Student: What surface of the target does this antibody Fv cover?

Tutor: A patch of strands and loops on the L-shaped tail fiber protein of an unclassified Yonginvirus, possibly just one domain of it. All structures and outcomes here are computed predictions, not assay results.

Student: Here is the target: MSILQHSKGATFNYVFDIPDTIGNGFFRKWKATAQIRKANNNLPSGMIAQLQCYWTNESTTKQLVLSHDLTDNWPVGLAEFDVLFESVDGQSMRSSIMPVQIVRGVTQR

And the starting binder, numbered sequentially along each chain: VH: QVQLQESGPGLVKPSETLSLTCTVSGYSLTYPGYWGWIRQPPGKGLEWIGSIDYQGKTYYNPSLKTRVTISVDTSKNQFSLKLSSVTAADTAVYYCARLYEYLNDRLGGKSLVLSIWGQGTMVTVSS VL: QSALTQPPSASGSPGQSVTISCTGTSSDVGGLESLSWYQQHPGKAPKLMIYEVDERPSGVPDRFSGSKSGNTASLTVSGLQAEDEADYYCSSEIAKATFVFGGGTKLTVL

Computed backbone of the complex, before any changes:
Amino acid sequence: MSILQHSKGATFNYVFDIPDTIGNGFFRKWKATAQIRKANNNLPSGMIAQLQCYWTNESTTKQLVLSHDLTDNWPVGLAEFDVLFESVDGQSMRSSIMPVQIVRGVTQR
Amino acid sequence: QVQLQESGPGLVKPSETLSLTCTVSGYSLTYPGYWGWIRQPPGKGLEWIGSIDYQGKTYYNPSLKTRVTISVDTSKNQFSLKLSSVTAADTAVYYCARLYEYLNDRLGGKSLVLSIWGQGTMVTVSS
Amino acid sequence: QSALTQPPSASGSPGQSVTISCTGTSSDVGGLESLSWYQQHPGKAPKLMIYEVDERPSGVPDRFSGSKSGNTASLTVSGLQAEDEADYYCSSEIAKATFVFGGGTKLTVL
Repeated sequence: MSILQHSKGATFNYVFDIPDTIGNGFFRKWKATAQIRKANNNLPSGMIAQLQCYWTNESTTKQLVLSHDLTDNWPVGLAEFDVLFESVDGQSMRSSIMPVQIVRGVTQR
Repeated sequence: QVQLQESGPGLVKPSETLSLTCTVSGYSLTYPGYWGWIRQPPGKGLEWIGSIDYQGKTYYNPSLKTRVTISVDTSKNQFSLKLSSVTAADTAVYYCARLYEYLNDRLGGKSLVLSIWGQGTMVTVSS
Repeated sequence: QSALTQPPSASGSPGQSVTISCTGTSSDVGGLESLSWYQQHPGKAPKLMIYEVDERPSGVPDRFSGSKSGNTASLTVSGLQAEDEADYYCSSEIAKATFVFGGGTKLTVL
């Protein structure tokens, strides 16, 4: 089992699959927010980036794309991200934490 | 889940400053978000007073702008309303609210809506 | 005068449908693309019923529906029940984080 790797300077992309137990369209009109941070660092200085969130299909809400274009200045080391979903009436759901190893100029897989 | 609760004095003398606080639970005010104040004079309609975002940027009703100050205190997870030089016309129920940001498909951009309201607090301006 | 105009009252009998209108009177409200509706029972806080013209939060019964045509938005309450007796306000975001409300409509269930 390997940790996700990201070579700094490349576009960051991750496709988050919504579990099958959650029906199609469940997150329609929900706000999705994702941040990538240095591991175990919830201080303002631990913030690496706010990730863009968009669905591959807005009607089914089964695959959420997390992306960030400019990663040249991302710190090498262990980072992590998750997704927070929020409905207009204040309900919230949170994904599992995803670890990612940021590496210098090398893409492995 | 997000909850809002207004607090402050129920009686304010004319010419003084009305001061209210909204305590937010279930959401950190250090996170992106918008928050607002609305009032309703007895037997009358709703009036938006102003809004504030998590970075402290304020938006005020032009009719009240010279007398209103909204601020945020992230350490207490509260945002506040001050309305100066009050008169009897400022007697109202005051509500705090969360502004929910959504993608507006009809505009192709972001919009806000007053999604979660506090229970309201009555403020009477009287000698 | 508000940039959004509502009739001061509306009424219907149980089981019937009632429509409450909200008409834009200023360019500030545009084509009402951000129009929302709030229900308020006496002594209670307003509750969001409809946003973005016709989007319904999950906790709102589907007998509440919204629409618009031209400069007029409408809230329709079908299968009218006694508990629907309340004040109803329309509202629009006219600039970032800036709002106007209609004057409100008192719905009476006969």

Taking this as the template, would binding stay the same with heavy-chain p.Leu103Phe?

Tutor: No, it is predicted to increase. This CDR-H3 residue keeps its backbone hydrogen bond to target Lys29, and the ring now rests against target Glu58, probably covering more surface. Heavy-chain Tyr27 and light-chain Ser58 also gain hydrogen bonds. This mutant becomes the template.

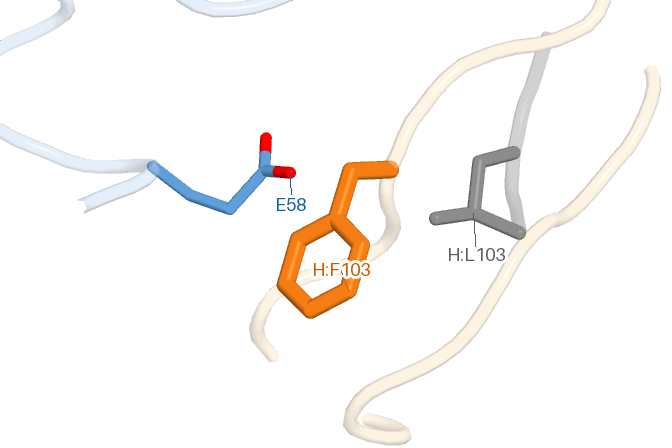
Heavy-chain p.Leu103Phe beside target Glu58, with the old side chain gray, the new one orange and the target blue. Only one of the repeated predictions is pictured each time, with dashes for its possible hydrogen bonds; the text goes by what most predictions agree on, which may be fewer bonds.

Student: Does binding go down after heavy-chain p.Tyr100Leu / light-chain p.Glu52Ile/p.Glu55Trp?

Tutor: Yes, predicted binding falls sharply, and no reliable pose emerges. In the template, Tyr100 hydrogen-bonds to the target backbone at Lys29, Lys31, Glu86 and Val88, while CDR-L2 Glu52 and Glu55 form salt bridges with target Lys29 and Arg28, respectively. Hydrophobic replacements are poorly equipped for either job.

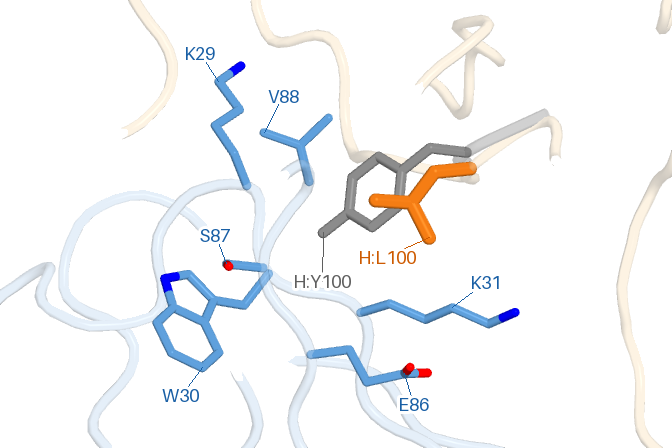
Heavy-chain p.Tyr100Leu overlaid on the template pose, near target Lys29, Lys31, Glu86 and Val88.

Student: What would you expect from heavy-chain p.Arg98His/p.Tyr100Arg/p.Asn104Asp?

Tutor: Probably much weaker binding; the placement becomes uncertain. Arg98 pairs with target Glu86, which histidine may not reach, and arginine at 100 would bring positive charge near two target lysines. Asn104 only grazes target Lys29. The three effects cannot be separated.

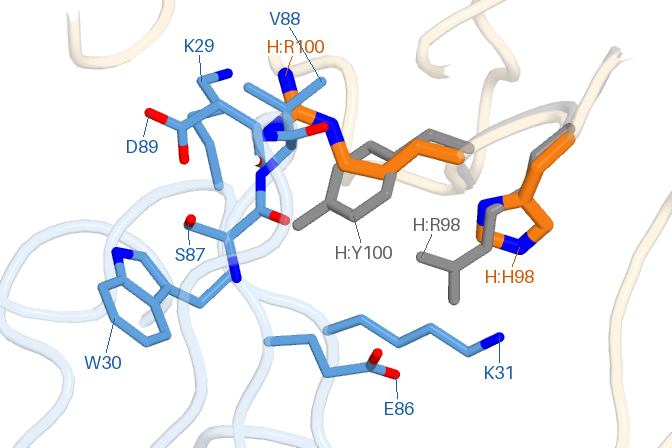
Heavy-chain p.Arg98His/p.Tyr100Arg on the template pose, with target Lys29, Lys31 and Glu86.

Student: Evaluate heavy-chain p.Tyr102Asp/p.Phe103Trp / light-chain p.Tyr51Lys.

Tutor: Computed affinity decreases greatly, leaving no dependable pose. Tyr102 merely brushes target Lys29, but Phe103 lies against target Glu58 and framework Tyr51 against target Val88. Tryptophan may be too bulky, and lysine is a poor partner for valine.

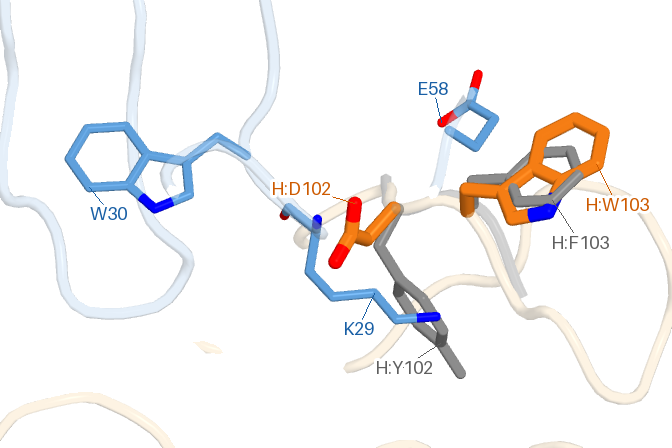
Heavy-chain p.Tyr102Asp/p.Phe103Trp on the template pose, beside target Lys29, Trp30 and Glu58.

Student: Does heavy-chain p.Tyr102Arg weaken or strengthen the association?

Tutor: It weakens it greatly in the prediction, with no settled pose. Tyrosine's slight contact hardly explains that. Arginine might be repelled by target Arg28 and Lys29, or the ring might support the loop's shape.

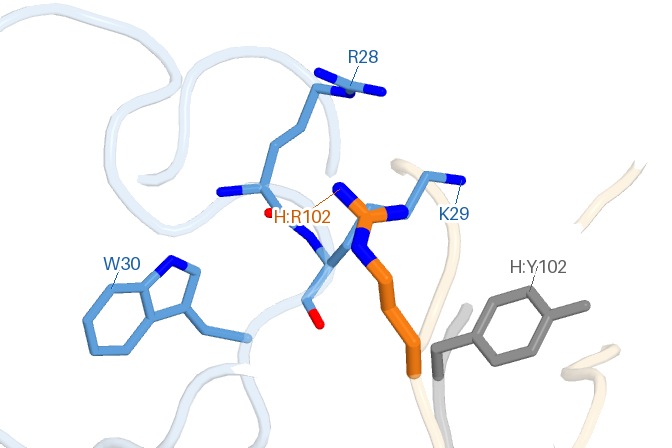
Heavy-chain p.Tyr102Arg on the template pose, near target Arg28, Lys29 and Trp30.

Student: Would binding stay the same with heavy-chain p.Asp105Tyr / light-chain p.Glu55Asp/p.Pro57His?

Tutor: No, it is predicted to decrease steeply, without a trustworthy pose. The edits remove Asp105's salt bridge to target Lys29, shorten the acid reaching target Arg28, and replace a proline nestled against target Val88. Any could contribute.

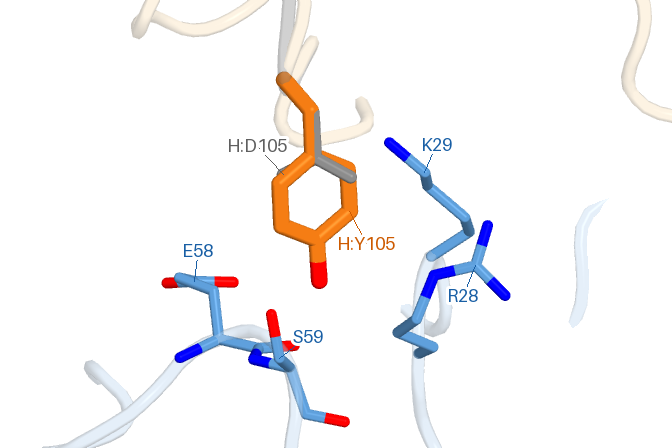
Heavy-chain p.Asp105Tyr on the template pose, among target Arg28, Lys29, Glu58 and Ser59.

Student: After heavy-chain p.Gly108Lys, does binding drop?

Tutor: No, predicted binding stays about level. Neither residue makes lasting target contact from this part of CDR-H3. The template keeps glycine.

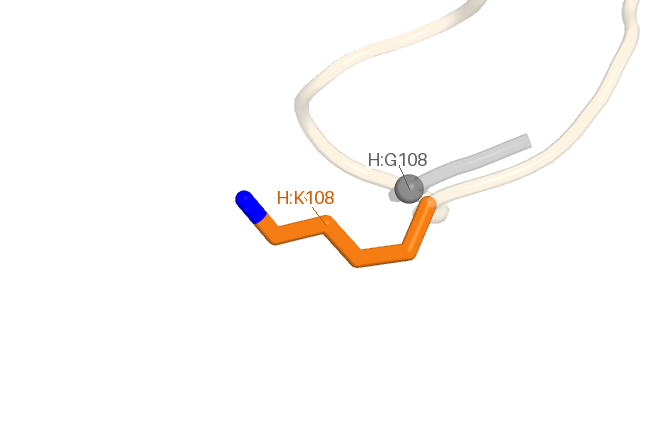
Heavy-chain p.Gly108Lys, with no target residue close enough to draw.

Student: What should heavy-chain p.Phe103Gly / light-chain p.Tyr51Leu/p.Glu55Asp do to binding?

Tutor: Probably weaken it a great deal; no convincing pose remains. All three side chains shrink, which could cost the packing on target Glu58 and Val88 and the salt bridge to target Arg28. Glycine may also loosen CDR-H3.

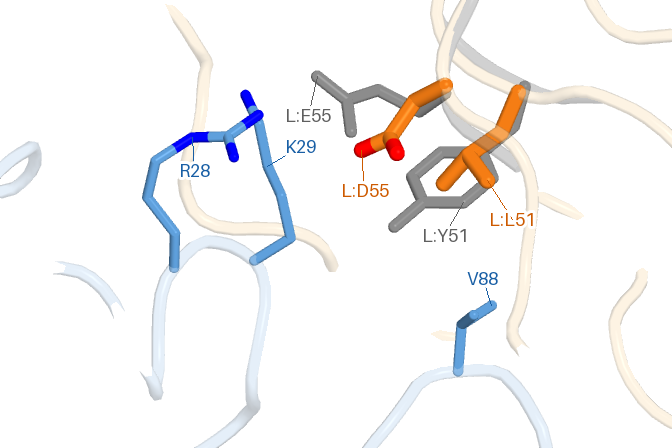
Light-chain p.Tyr51Leu/p.Glu55Asp on the template pose, with target Arg28, Lys29 and Val88.

Student: Assess the effect of light-chain p.Glu33Asp.

Tutor: There is no discernible effect on computed affinity. This CDR-L1 position keeps its charge and has no steady hold on the target either way. The template is unchanged.

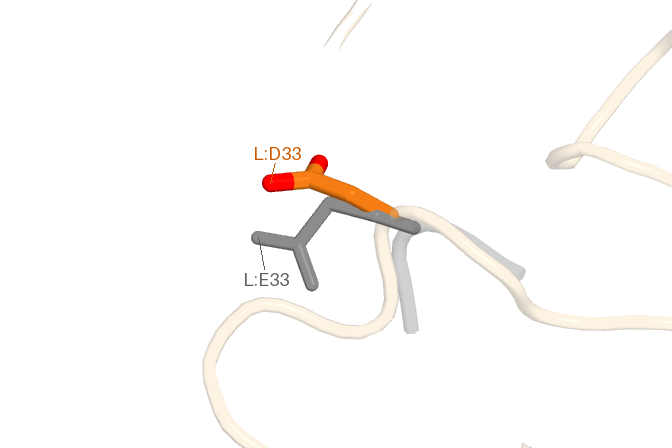
Light-chain p.Glu33Asp, with no target residue near enough to show.

Student: Does heavy-chain p.Gly33Asn/p.Asp105Tyr/p.Ser115Asn strengthen or weaken the association?

Tutor: Neither, by prediction, so it is not carried forward. Where glycine and serine made glancing contact, Asn33 in CDR-H1 hydrogen-bonds to target Lys31 and Asn115 in CDR-H3 to the backbone of target Val88. Tyr105 trades the salt bridge for packing on target Arg28, Lys29 and Glu58, plus a hydrogen bond to Glu58's backbone. Losses include Phe103's hydrogen bond and light-chain Glu55's salt bridge, so the changes seem to cancel.

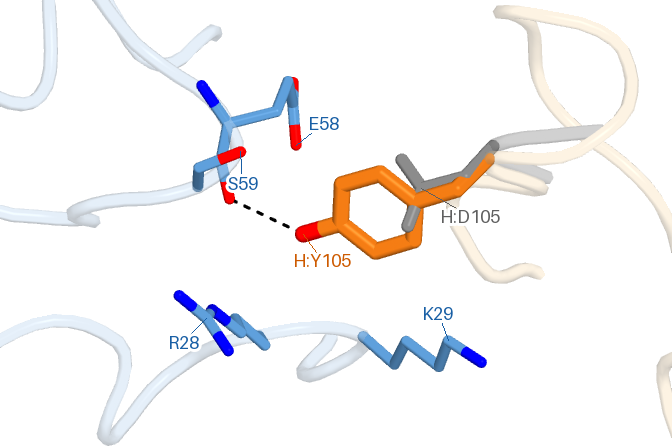
Heavy-chain p.Asp105Tyr beside target Arg28, Lys29, Glu58 and Ser59.

Student: Would binding remain the same with heavy-chain p.Glu101Gly / light-chain p.Tyr51Asp/p.Ser58Ala?

Tutor: No, modelled binding decreases sharply and the pose is unresolved. Glu101 only skims target Lys31, but aspartate puts charge where Tyr51 meets target Val88, and alanine lacks the hydroxyl Ser58 offers target Asp89 and Gln91. Which matters most is unclear.

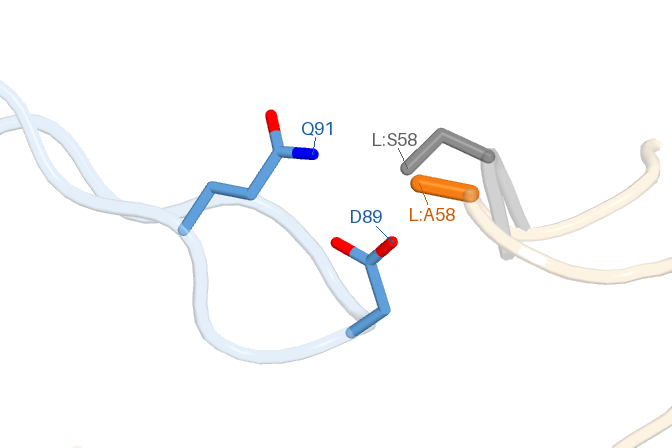
Light-chain p.Ser58Ala on the template pose, facing target Asp89 and Gln91.

Student: Does binding fall with light-chain p.Tyr51Phe?

Tutor: No, it is predicted to hold roughly level. Phenylalanine still leans on target Val88 and adds contact with target Lys29, though heavy-chain Tyr27 loses its packing on target Glu86. The hydroxyl appears dispensable, but the template retains tyrosine.

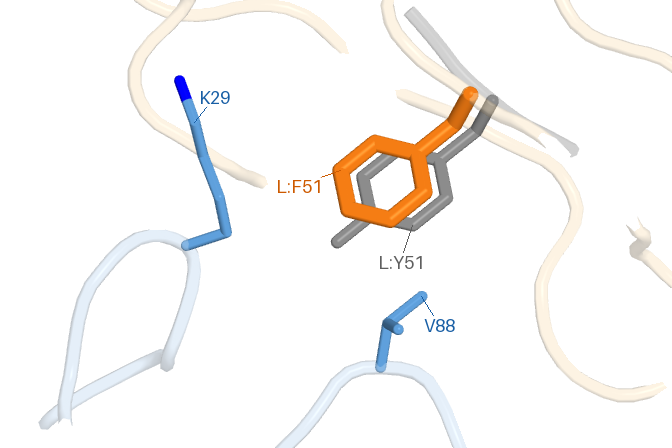
Light-chain p.Tyr51Phe beside target Lys29 and Val88.

Student: What would you expect from heavy-chain p.Asp105Tyr alone?

Tutor: Probably far weaker binding, with no credible pose. Losing the salt bridge to target Lys29 seems costly. The same edit is tolerated alongside Asn33 and Asn115, so their added hydrogen bonds may compensate.

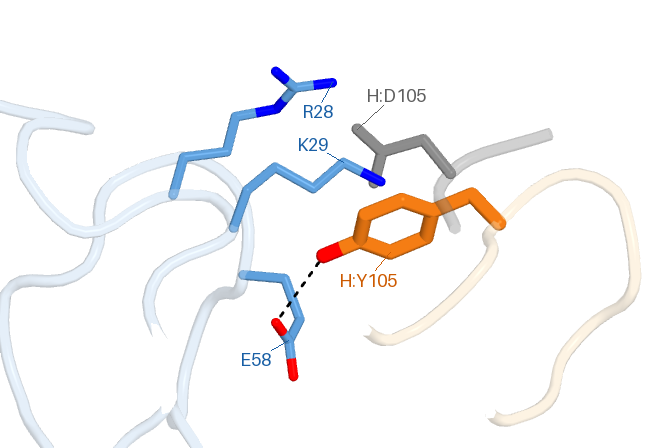
Heavy-chain p.Asp105Tyr on the template pose, near target Arg28, Lys29 and Glu58.

Student: Evaluate heavy-chain p.Tyr100His/p.Gly108Lys / light-chain p.Glu33Asp.

Tutor: Predicted affinity increases greatly, and all three edits enter the template. Of tyrosine's hydrogen bonds to the target backbone, His100 keeps only the one to Lys29. It still packs against target Lys31, Ser87 and Val88, and adds Trp30. Heavy-chain Tyr102 and light-chain Tyr51 also settle against target Lys29, so the smaller ring may allow a closer fit, though the contacts don't fully explain the gain. Lys108 and Asp33 make no steady contact and are each neutral alone. That points toward histidine, but no mutant isolates it.

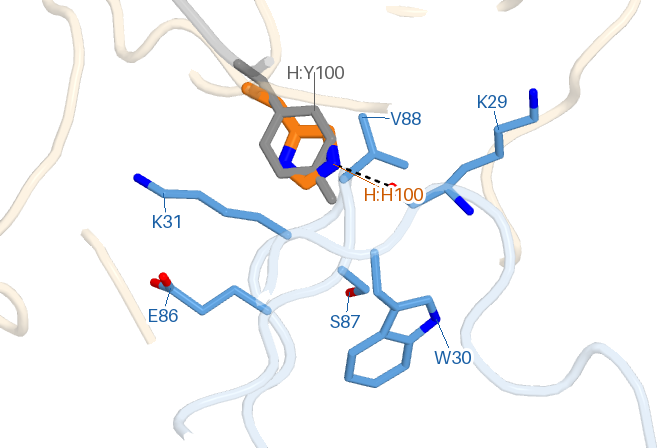
Heavy-chain p.Tyr100His among target Lys29, Trp30, Lys31, Glu86, Ser87 and Val88.

Student: Does heavy-chain p.Tyr27Ser/p.Glu101Trp/p.Ser115Trp weaken or strengthen the association?

Tutor: It is predicted to weaken it severely, leaving the pose in doubt. Tyr27 in CDR-H1 hydrogen-bonds to target Lys31 and packs on target Glu86, probably beyond serine's reach. Tryptophans may crowd the places where Glu101 grazes the target and Ser115 meets target Val88.

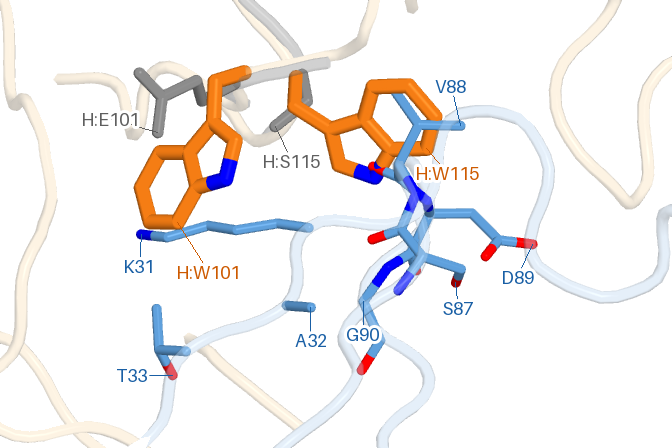
Heavy-chain p.Glu101Trp/p.Ser115Trp on the template pose, near target Lys31, Thr33, Val88 and Asp89.

Student: Which design is best overall?

Tutor: Heavy-chain p.Tyr100His/p.Leu103Phe/p.Gly108Lys / light-chain p.Glu33Asp, predicted to bind far better than the start, with a confidently modelled interface: VH: QVQLQESGPGLVKPSETLSLTCTVSGYSLTYPGYWGWIRQPPGKGLEWIGSIDYQGKTYYNPSLKTRVTISVDTSKNQFSLKLSSVTAADTAVYYCARLHEYFNDRLKGKSLVLSIWGQGTMVTVSS VL: QSALTQPPSASGSPGQSVTISCTGTSSDVGGLDSLSWYQQHPGKAPKLMIYEVDERPSGVPDRFSGSKSGNTASLTVSGLQAEDEADYYCSSEIAKATFVFGGGTKLTVL

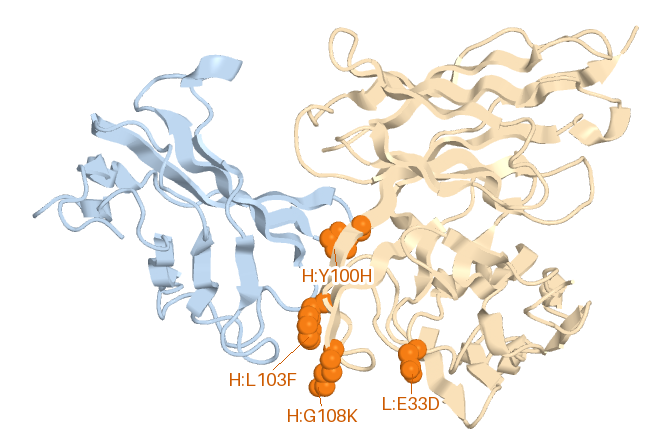
The final complex, with the target pale blue, the binder pale orange and side chains differing from the start as orange spheres.

Student: So what does this target want from a binder?

Tutor: The predictions favor acids facing its Arg28 and Lys29, namely heavy-chain Asp105 and light-chain Glu52 and Glu55, with heavy-chain Arg98 opposite its Glu86. They favor rings at the center: heavy-chain His100, Tyr102 and Phe103, and tyrosine or phenylalanine at light-chain 51 against target Val88. Around these, the best design keeps heavy-chain Tyr27 bonding to target Lys31, compact heavy-chain Ser115 and light-chain Pro57 by target Val88, and light-chain Ser58 bonding to target Asp89.

They disfavor arginine at heavy-chain 102 and replacing Asp105 with tyrosine unaided. Other charges in place of the rings, shortened acids at the interface and added tryptophans also look risky, though that evidence comes only from combined edits.